# Editing a minibinder against an ATPase component

The target is an ATPase component, and the sequence here may be just one domain of it. The site combines helices and loops, with hydrophobic side chains lying among charged and polar ones.

Target sequence: MLRVENLSHAFKNGPETTQVLHSVSFRVQRGEMVALLGSSGSGKSTLLNLMAGLMKPTEGSIYIADQNIVTMNENQLAEFRRGHIGFIFQAYELIANLTVRENVELPLIFQGVAPSERKAKAVRLLEQVGLPDKSELFTSQLSGGQQQRVSIARSLITDPSVIFADEPTGNLDTRTEEEIIAILKQLNKTMNTTFIIVTHEQEVAAQTKRILTLRDGHLHDDSPAPEQAREEAVLSGGENR

Starting design, a 77-residue minibinder: MEKKVRVIYGDEEMELTPAELFRLLQKLREKKGIKLPVEDIQGALETEFDDPEDKRIVRKYIEEVEEKFGVEIEKLN

Co-folded model of the target and the binder:
């Protein structure tokens, strides 16, 4: 579970201080696929970087896997990111001088996993993202959609507690976008992977069952379709009614 | 034991821990709009790699970071 409590952040730009996030609070359950929807300037990138442990907030707390990452020192945070946080980037961010398999393996190399074990995991993940037999290619031999599938596999190889996807279809045409979103949905279902998809596109957000909208540094929970919300309320009827 | 690296950036030469280098790269990433993942740079510099294949792969990762950020990174033993 990811839990954000009273999260605020401000930047100094010379003599000026700009508050970008204003007491943001929300929860994401294990196995959820959630969209974080916001326009340019909404603070969505700042919120992403804070949740991913890449920045420390001005105020508030962030819990991932029941650990408050805000209180960690730099070494603890680096170890926590390696084991618990996966990333999917808009521009894939693959290492050009490594093969597809080596790109996918890279996080496990930093964890000290033996070559035979990490190679086997990487090949299996490449199969799961629809890239069998592509392991020994270089990324320049792949389409953008195929490169994003490699990036998805890389994000999964450490079995993270949460994956942050930063505009994961922003460089893709509509058909390829649909394919990538379908892969994320399948992985969410079959592997119970927790995804937070950061996007400015309503159509991408609508592919998730839960949308968190960030406007001018304030978060709004634009809950999923009424049918899903009614079903959850009925099932929670064990509380005092 | 506190590991240090020598980092050259423009005209500046620095001795940094891997954690300090990570923070420098994060600042440069935000300032220049670089998207390359740098969260693994600490592990790459703090971990001893014995396997020649691992050494090669990690070196290529570090070289990509050096190229993208315009820095030189040298491990200090």

All structures and binding effects are computed rather than measured, so they may be mistaken. Each candidate makes one edit to the incumbent, the best binder design so far.

## 1. Phe22 to Trp

From what the model says, Phe22 to Trp likely has little effect on binding. Both rings, in the binder's first helix, rest against target Arg81. Trp also reaches target Leu54, but binder Arg23 loses its hydrogen bond to that residue's backbone, perhaps cancelling the gain. Phe stays.

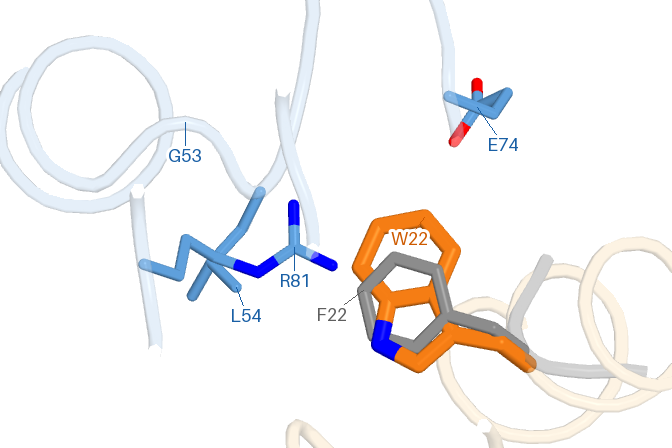
Phe22 (gray) to Trp (orange), with target Leu54, Glu74 and Arg81 in blue. Only one of the repeated predictions is pictured each time, with dashes for its possible hydrogen bonds; the discussion ignores those that don't recur across predictions.

## 2. Glu30 to Ala

The Glu30 to Ala edit seems to do nothing to predicted binding. This first-helix Glu only grazes target Asn49 and Met55, and Ala makes no lasting contact, so there is probably little to lose. The incumbent stands.

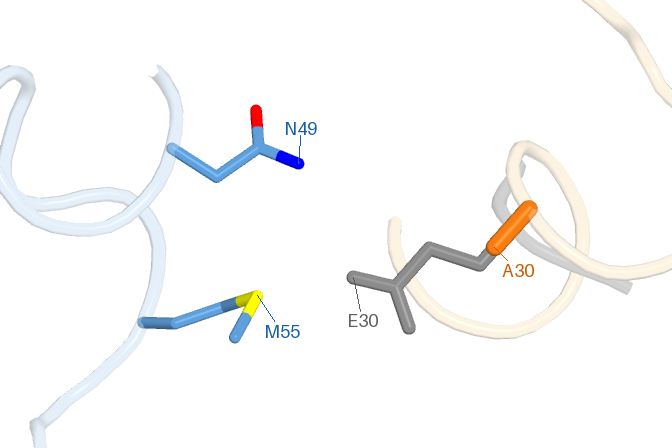
Glu30 to Ala, with target Asn49 and Met55.

## 3. Val58 to Glu

With Val58 edited to Glu, predicted affinity holds steady. Either third-helix side chain lies against target Phe110. Binder Thr47 gains a hydrogen bond to Phe110's backbone, while binder Gln42 and Asp54 lose contacts with target Asn75 and Ile109, respectively. Val stays.

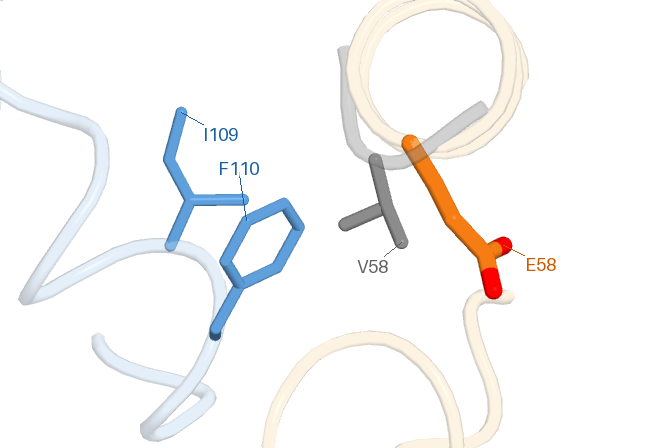
Val58 to Glu, with target Ile109 and Phe110.

## 4. Thr47 to Leu

Against the incumbent, the predicted effect of Thr47 to Leu is an improvement. Thr, in a binder loop, has no stable target contact, whereas Leu reaches target Phe110. A longer, nonpolar side chain plausibly covers more of that ring. Although binder Lys60 loses a hydrogen bond to target Asn97's backbone, Leu47 is carried forward.

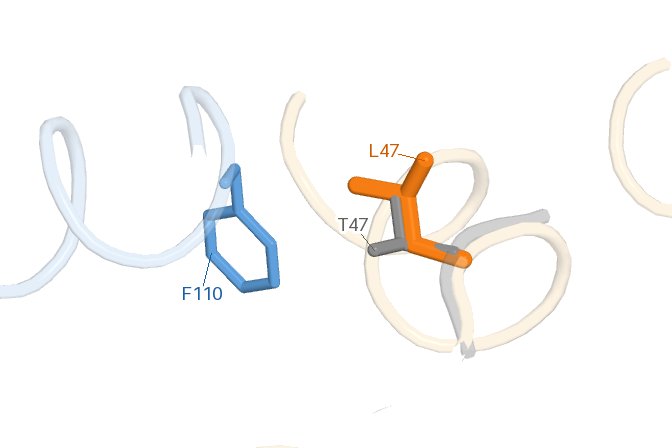
Thr47 to Leu, with target Phe110.

## 5. Asp40 to Met

For Asp40 to Met, modelled binding improves. Asp, in the second helix, holds a charge against target Phe110. Met keeps that contact and adds target Leu106, and its flexible, nonpolar chain probably suits this greasy patch better than a carboxylate that prefers water. Met40 joins the incumbent.

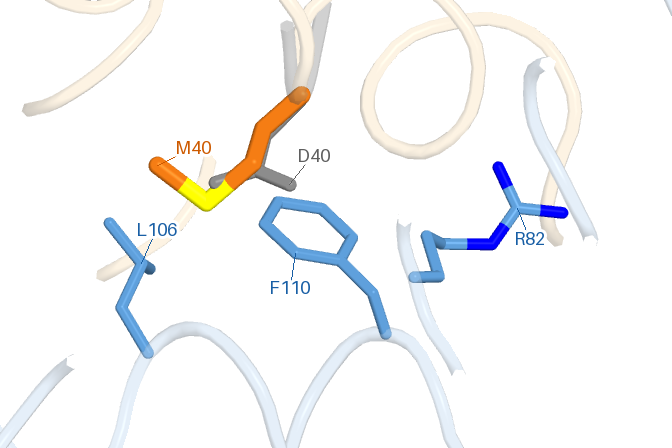
Asp40 to Met, with target Arg82, Leu106 and Phe110.

## 6. Lys35 to Pro

The model suggests that Lys35 to Pro leaves binding about the same. This loop Lys leans on target Ala91, while Pro only brushes Ala91 and Glu93, so that packing appears dispensable. Lys stays.

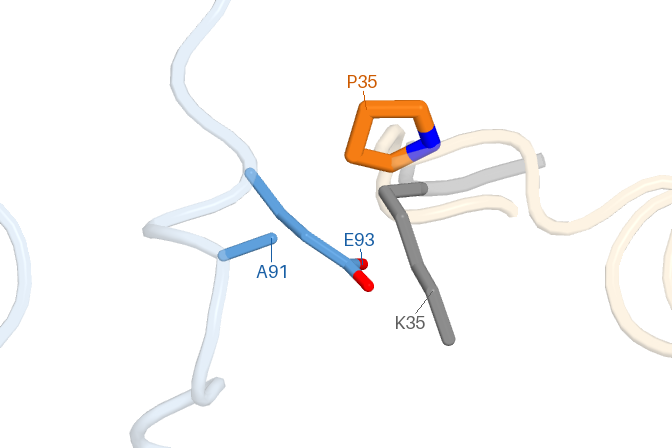
Lys35 to Pro, with target Ala91 and Glu93.

## 7. Glu64 to Tyr

Changing Glu64 to Tyr seems to hurt predicted binding. From the third helix, Glu sits against target Ile95 and Ala96 and hydrogen-bonds to the backbone of Ala96 and Asn97. Tyr keeps Ile95 but bonds to target Leu94's backbone instead. A carboxylate probably fits this loop better, though several other contacts also shift. Glu stays.

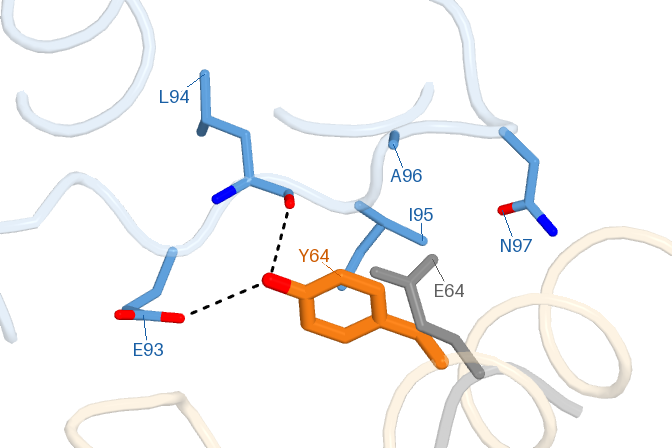
Glu64 to Tyr, with target Leu94, Ile95, Ala96 and Asn97.

## 8. Phe22 to Gln

When Phe22 becomes Gln, expected affinity falls. The ring's packing against target Arg81 nearly vanishes, and binder Gln26 loses a hydrogen bond to target Leu54's backbone. Since Trp is tolerated, an aromatic face beside the arginine may be what matters. Phe is retained.

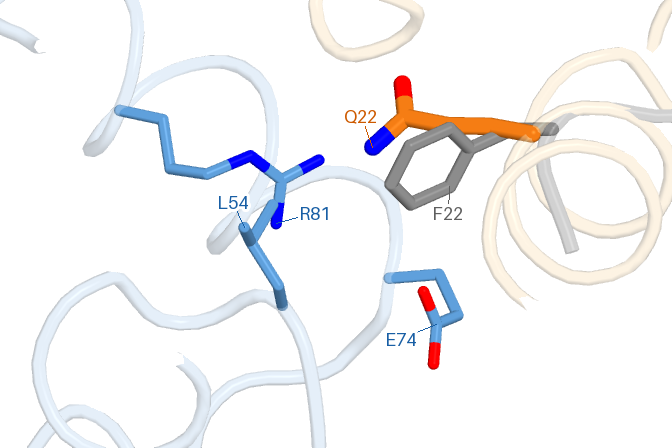
Phe22 to Gln, with target Leu54, Glu74 and Arg81.

## 9. Glu46 to Leu

The computed effect of Glu46 to Leu is neutral. This second-helix Glu hardly reaches target Asn75, and Leu finds no steady partner, so the added hydrophobicity apparently goes unused. Binder Gln42 switches its hydrogen bond from target Asn75 to Arg81. The incumbent stands.

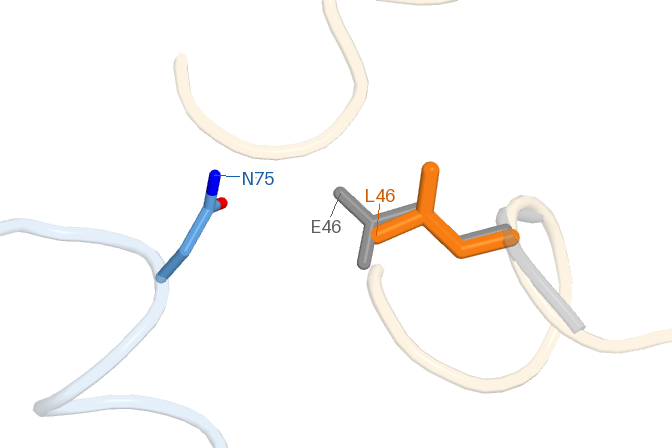
Glu46 to Leu, with target Asn75.

## 10. Arg29 to Ser

For Arg29 to Ser, predicted binding holds. Shortening this first-helix side chain removes a salt bridge to target Glu93, and binder Gln42 loses its bond to target Asn75. Neither seems essential, perhaps because water competes well for such polar groups. Arg stays.

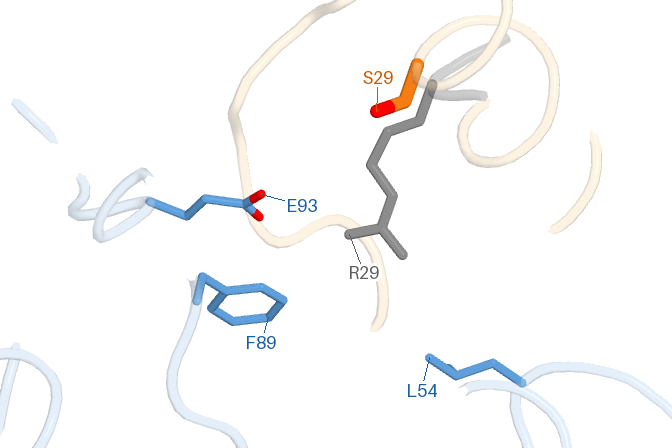
Arg29 to Ser, with target Leu54, Phe89 and Glu93.

## 11. Ala44 to Ile

According to the model, Ala44 to Ile likely diminishes binding. Both second-helix residues touch target Phe110, so the contacts don't explain the result. A bulky, branched side chain may crowd a spot that a methyl group already fills. Ala stays.

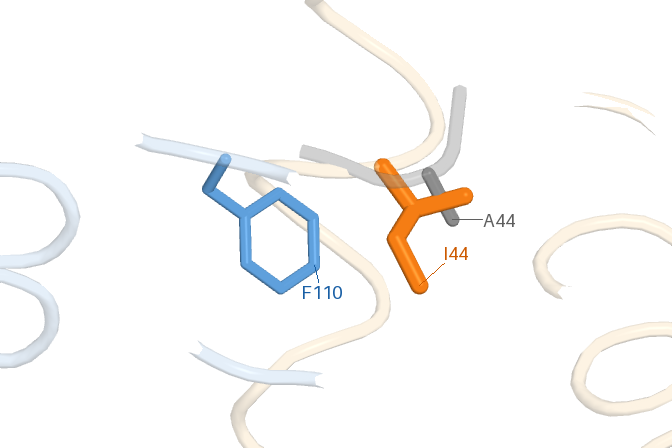
Ala44 to Ile, with target Phe110.

## 12. Gln42 to Asn

The Gln42 to Asn edit appears to weaken modelled binding. The shorter second-helix amide still touches target Ala78 but loses the hydrogen bond to Asn75, while binder Met40 picks up target Pro107. Reach may matter, but other candidates lose that bond harmlessly, so it cannot be the whole explanation. Gln stays.

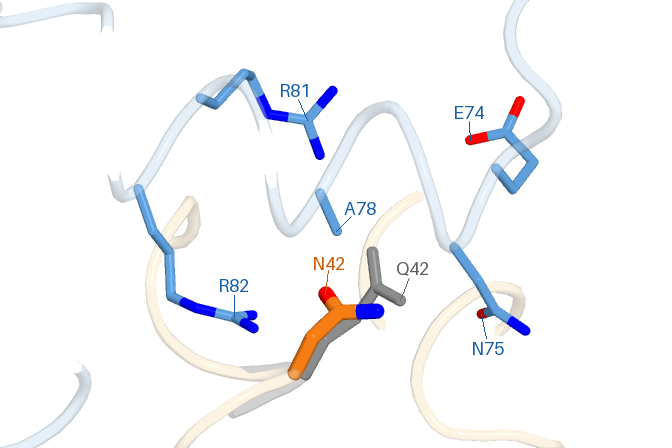
Gln42 to Asn, with target Asn75, Ala78 and Arg81.

## 13. Arg23 to Lys

With Arg23 edited to Lys, computed affinity is about level. Lys keeps the salt bridge from the first helix to target Glu74 and packs against it. It gives up the bond to target Leu54's backbone but also avoids a close like charge, target Arg81, possibly an even trade. Arg stays.

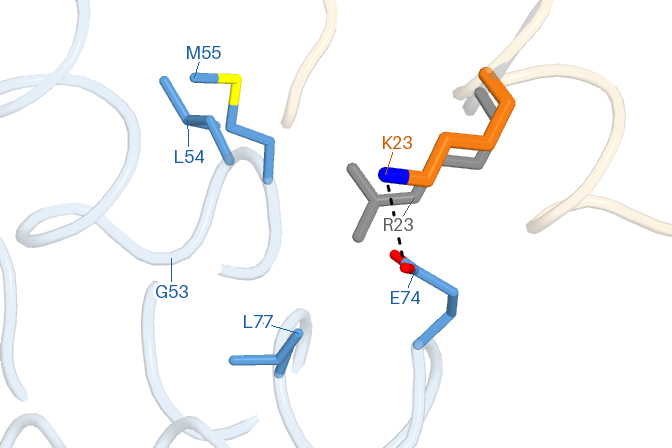
Arg23 to Lys, with target Leu54 and Glu74.

## 14. Glu64 to His

The predicted effect of Glu64 to His is a large reduction in binding. His retains only target Ile95, losing the Ala96 packing and the backbone hydrogen bonds to Ala96 and Asn97. Other contacts move too, but Tyr loses these same bonds, which suggests they matter. Unlike Tyr, His forms no substitute bond. Glu stays.

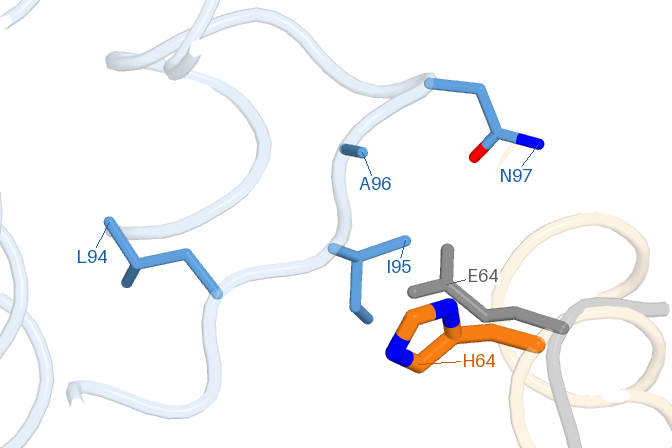
Glu64 to His, with target Ile95, Ala96 and Asn97.

## 15. Asp54 to Glu

For Asp54 to Glu, modelled binding is essentially unchanged. Either third-helix acid touches target Ile109 and pairs with Arg118. Extra packing on that arginine, and a new salt bridge to it from binder Asp51, bring no evident benefit. Asp stays.

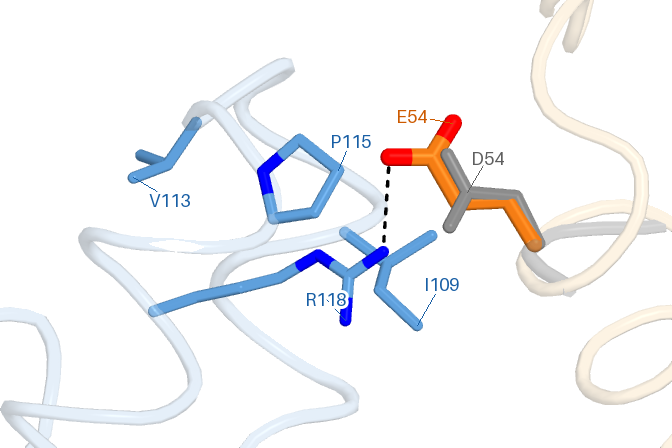
Asp54 to Glu, with target Ile109, Pro115 and Arg118.

## 16. Pro37 to Glu

From what the model says, Pro37 to Glu likely weakens binding. This loop Pro nestles against target Phe89, Glu93 and Ile95. Glu keeps only Phe89 and adds a salt bridge to target Arg154, while binder Glu64 loses its hold on target Ala96. Proline's packing and rigidity may be worth more than the new charge pair. Pro stays.

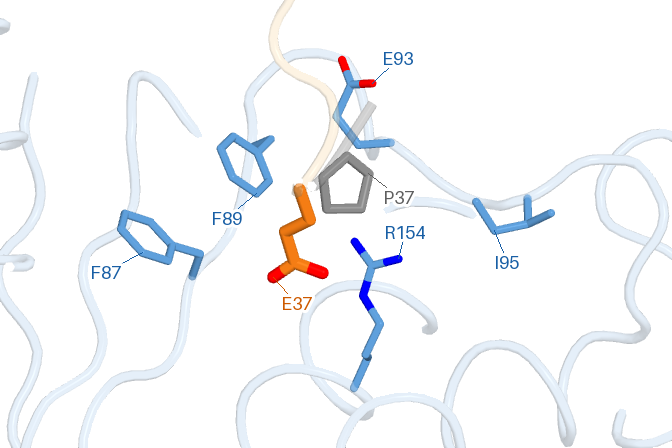
Pro37 to Glu, with target Phe89, Glu93, Ile95 and Arg154.

## 17. Ile57 to Leu

The Ile57 to Leu edit seems to help predicted binding. In the third helix, Leu keeps target Glu102 and Ile109 but drops Leu98, and binder Gln42 moves its hydrogen bond from target Asn75 to Arg81. The contacts don't clearly explain the gain, though Leu generally suits a helix better than Ile. Leu57 is kept.

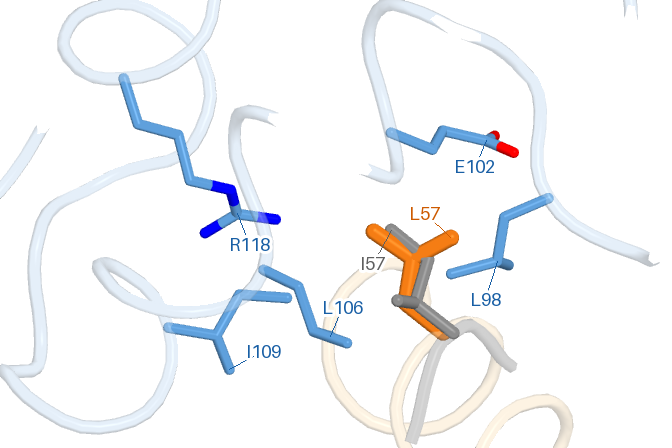
Ile57 to Leu, with target Leu98, Glu102 and Ile109.

## What this target wants from a binder

The best design combines Thr47 to Leu, Asp40 to Met and Ile57 to Leu. It is predicted to bind far better than the start, with a confidently modelled interface.

Final sequence: MEKKVRVIYGDEEMELTPAELFRLLQKLREKKGIKLPVEMIQGALELEFDDPEDKRLVRKYIEEVEEKFGVEIEKLN

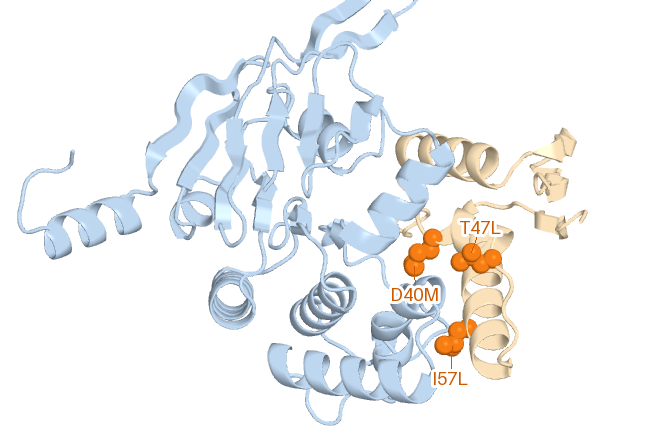
The final complex, with the target pale blue, the binder pale orange and the edited side chains as orange spheres.

The predictions favor nonpolar coverage of target Leu106, Ile109 and Phe110, supplied by binder Met40, Leu47 and Leu57 alongside a small Ala44. Binder Phe49 and Tyr61 also lie on this patch, though neither is varied.

Beyond it, they favor binder Glu64 for bonding to the target backbone at Ala96 and Asn97, Pro37 against target Phe89 and Ile95, an aromatic ring at binder position 22 beside target Arg81, and Gln over Asn at binder position 42. The charge pairs look more forgiving: binder position 23 accepts Arg or Lys, and 54 accepts Asp or Glu.

The predictions argue against rings at binder position 64, Ile's bulk at 44, and trading Pro37's packing for a salt bridge. They favor adding hydrophobic side chains where these can actually reach the target's nonpolar surface.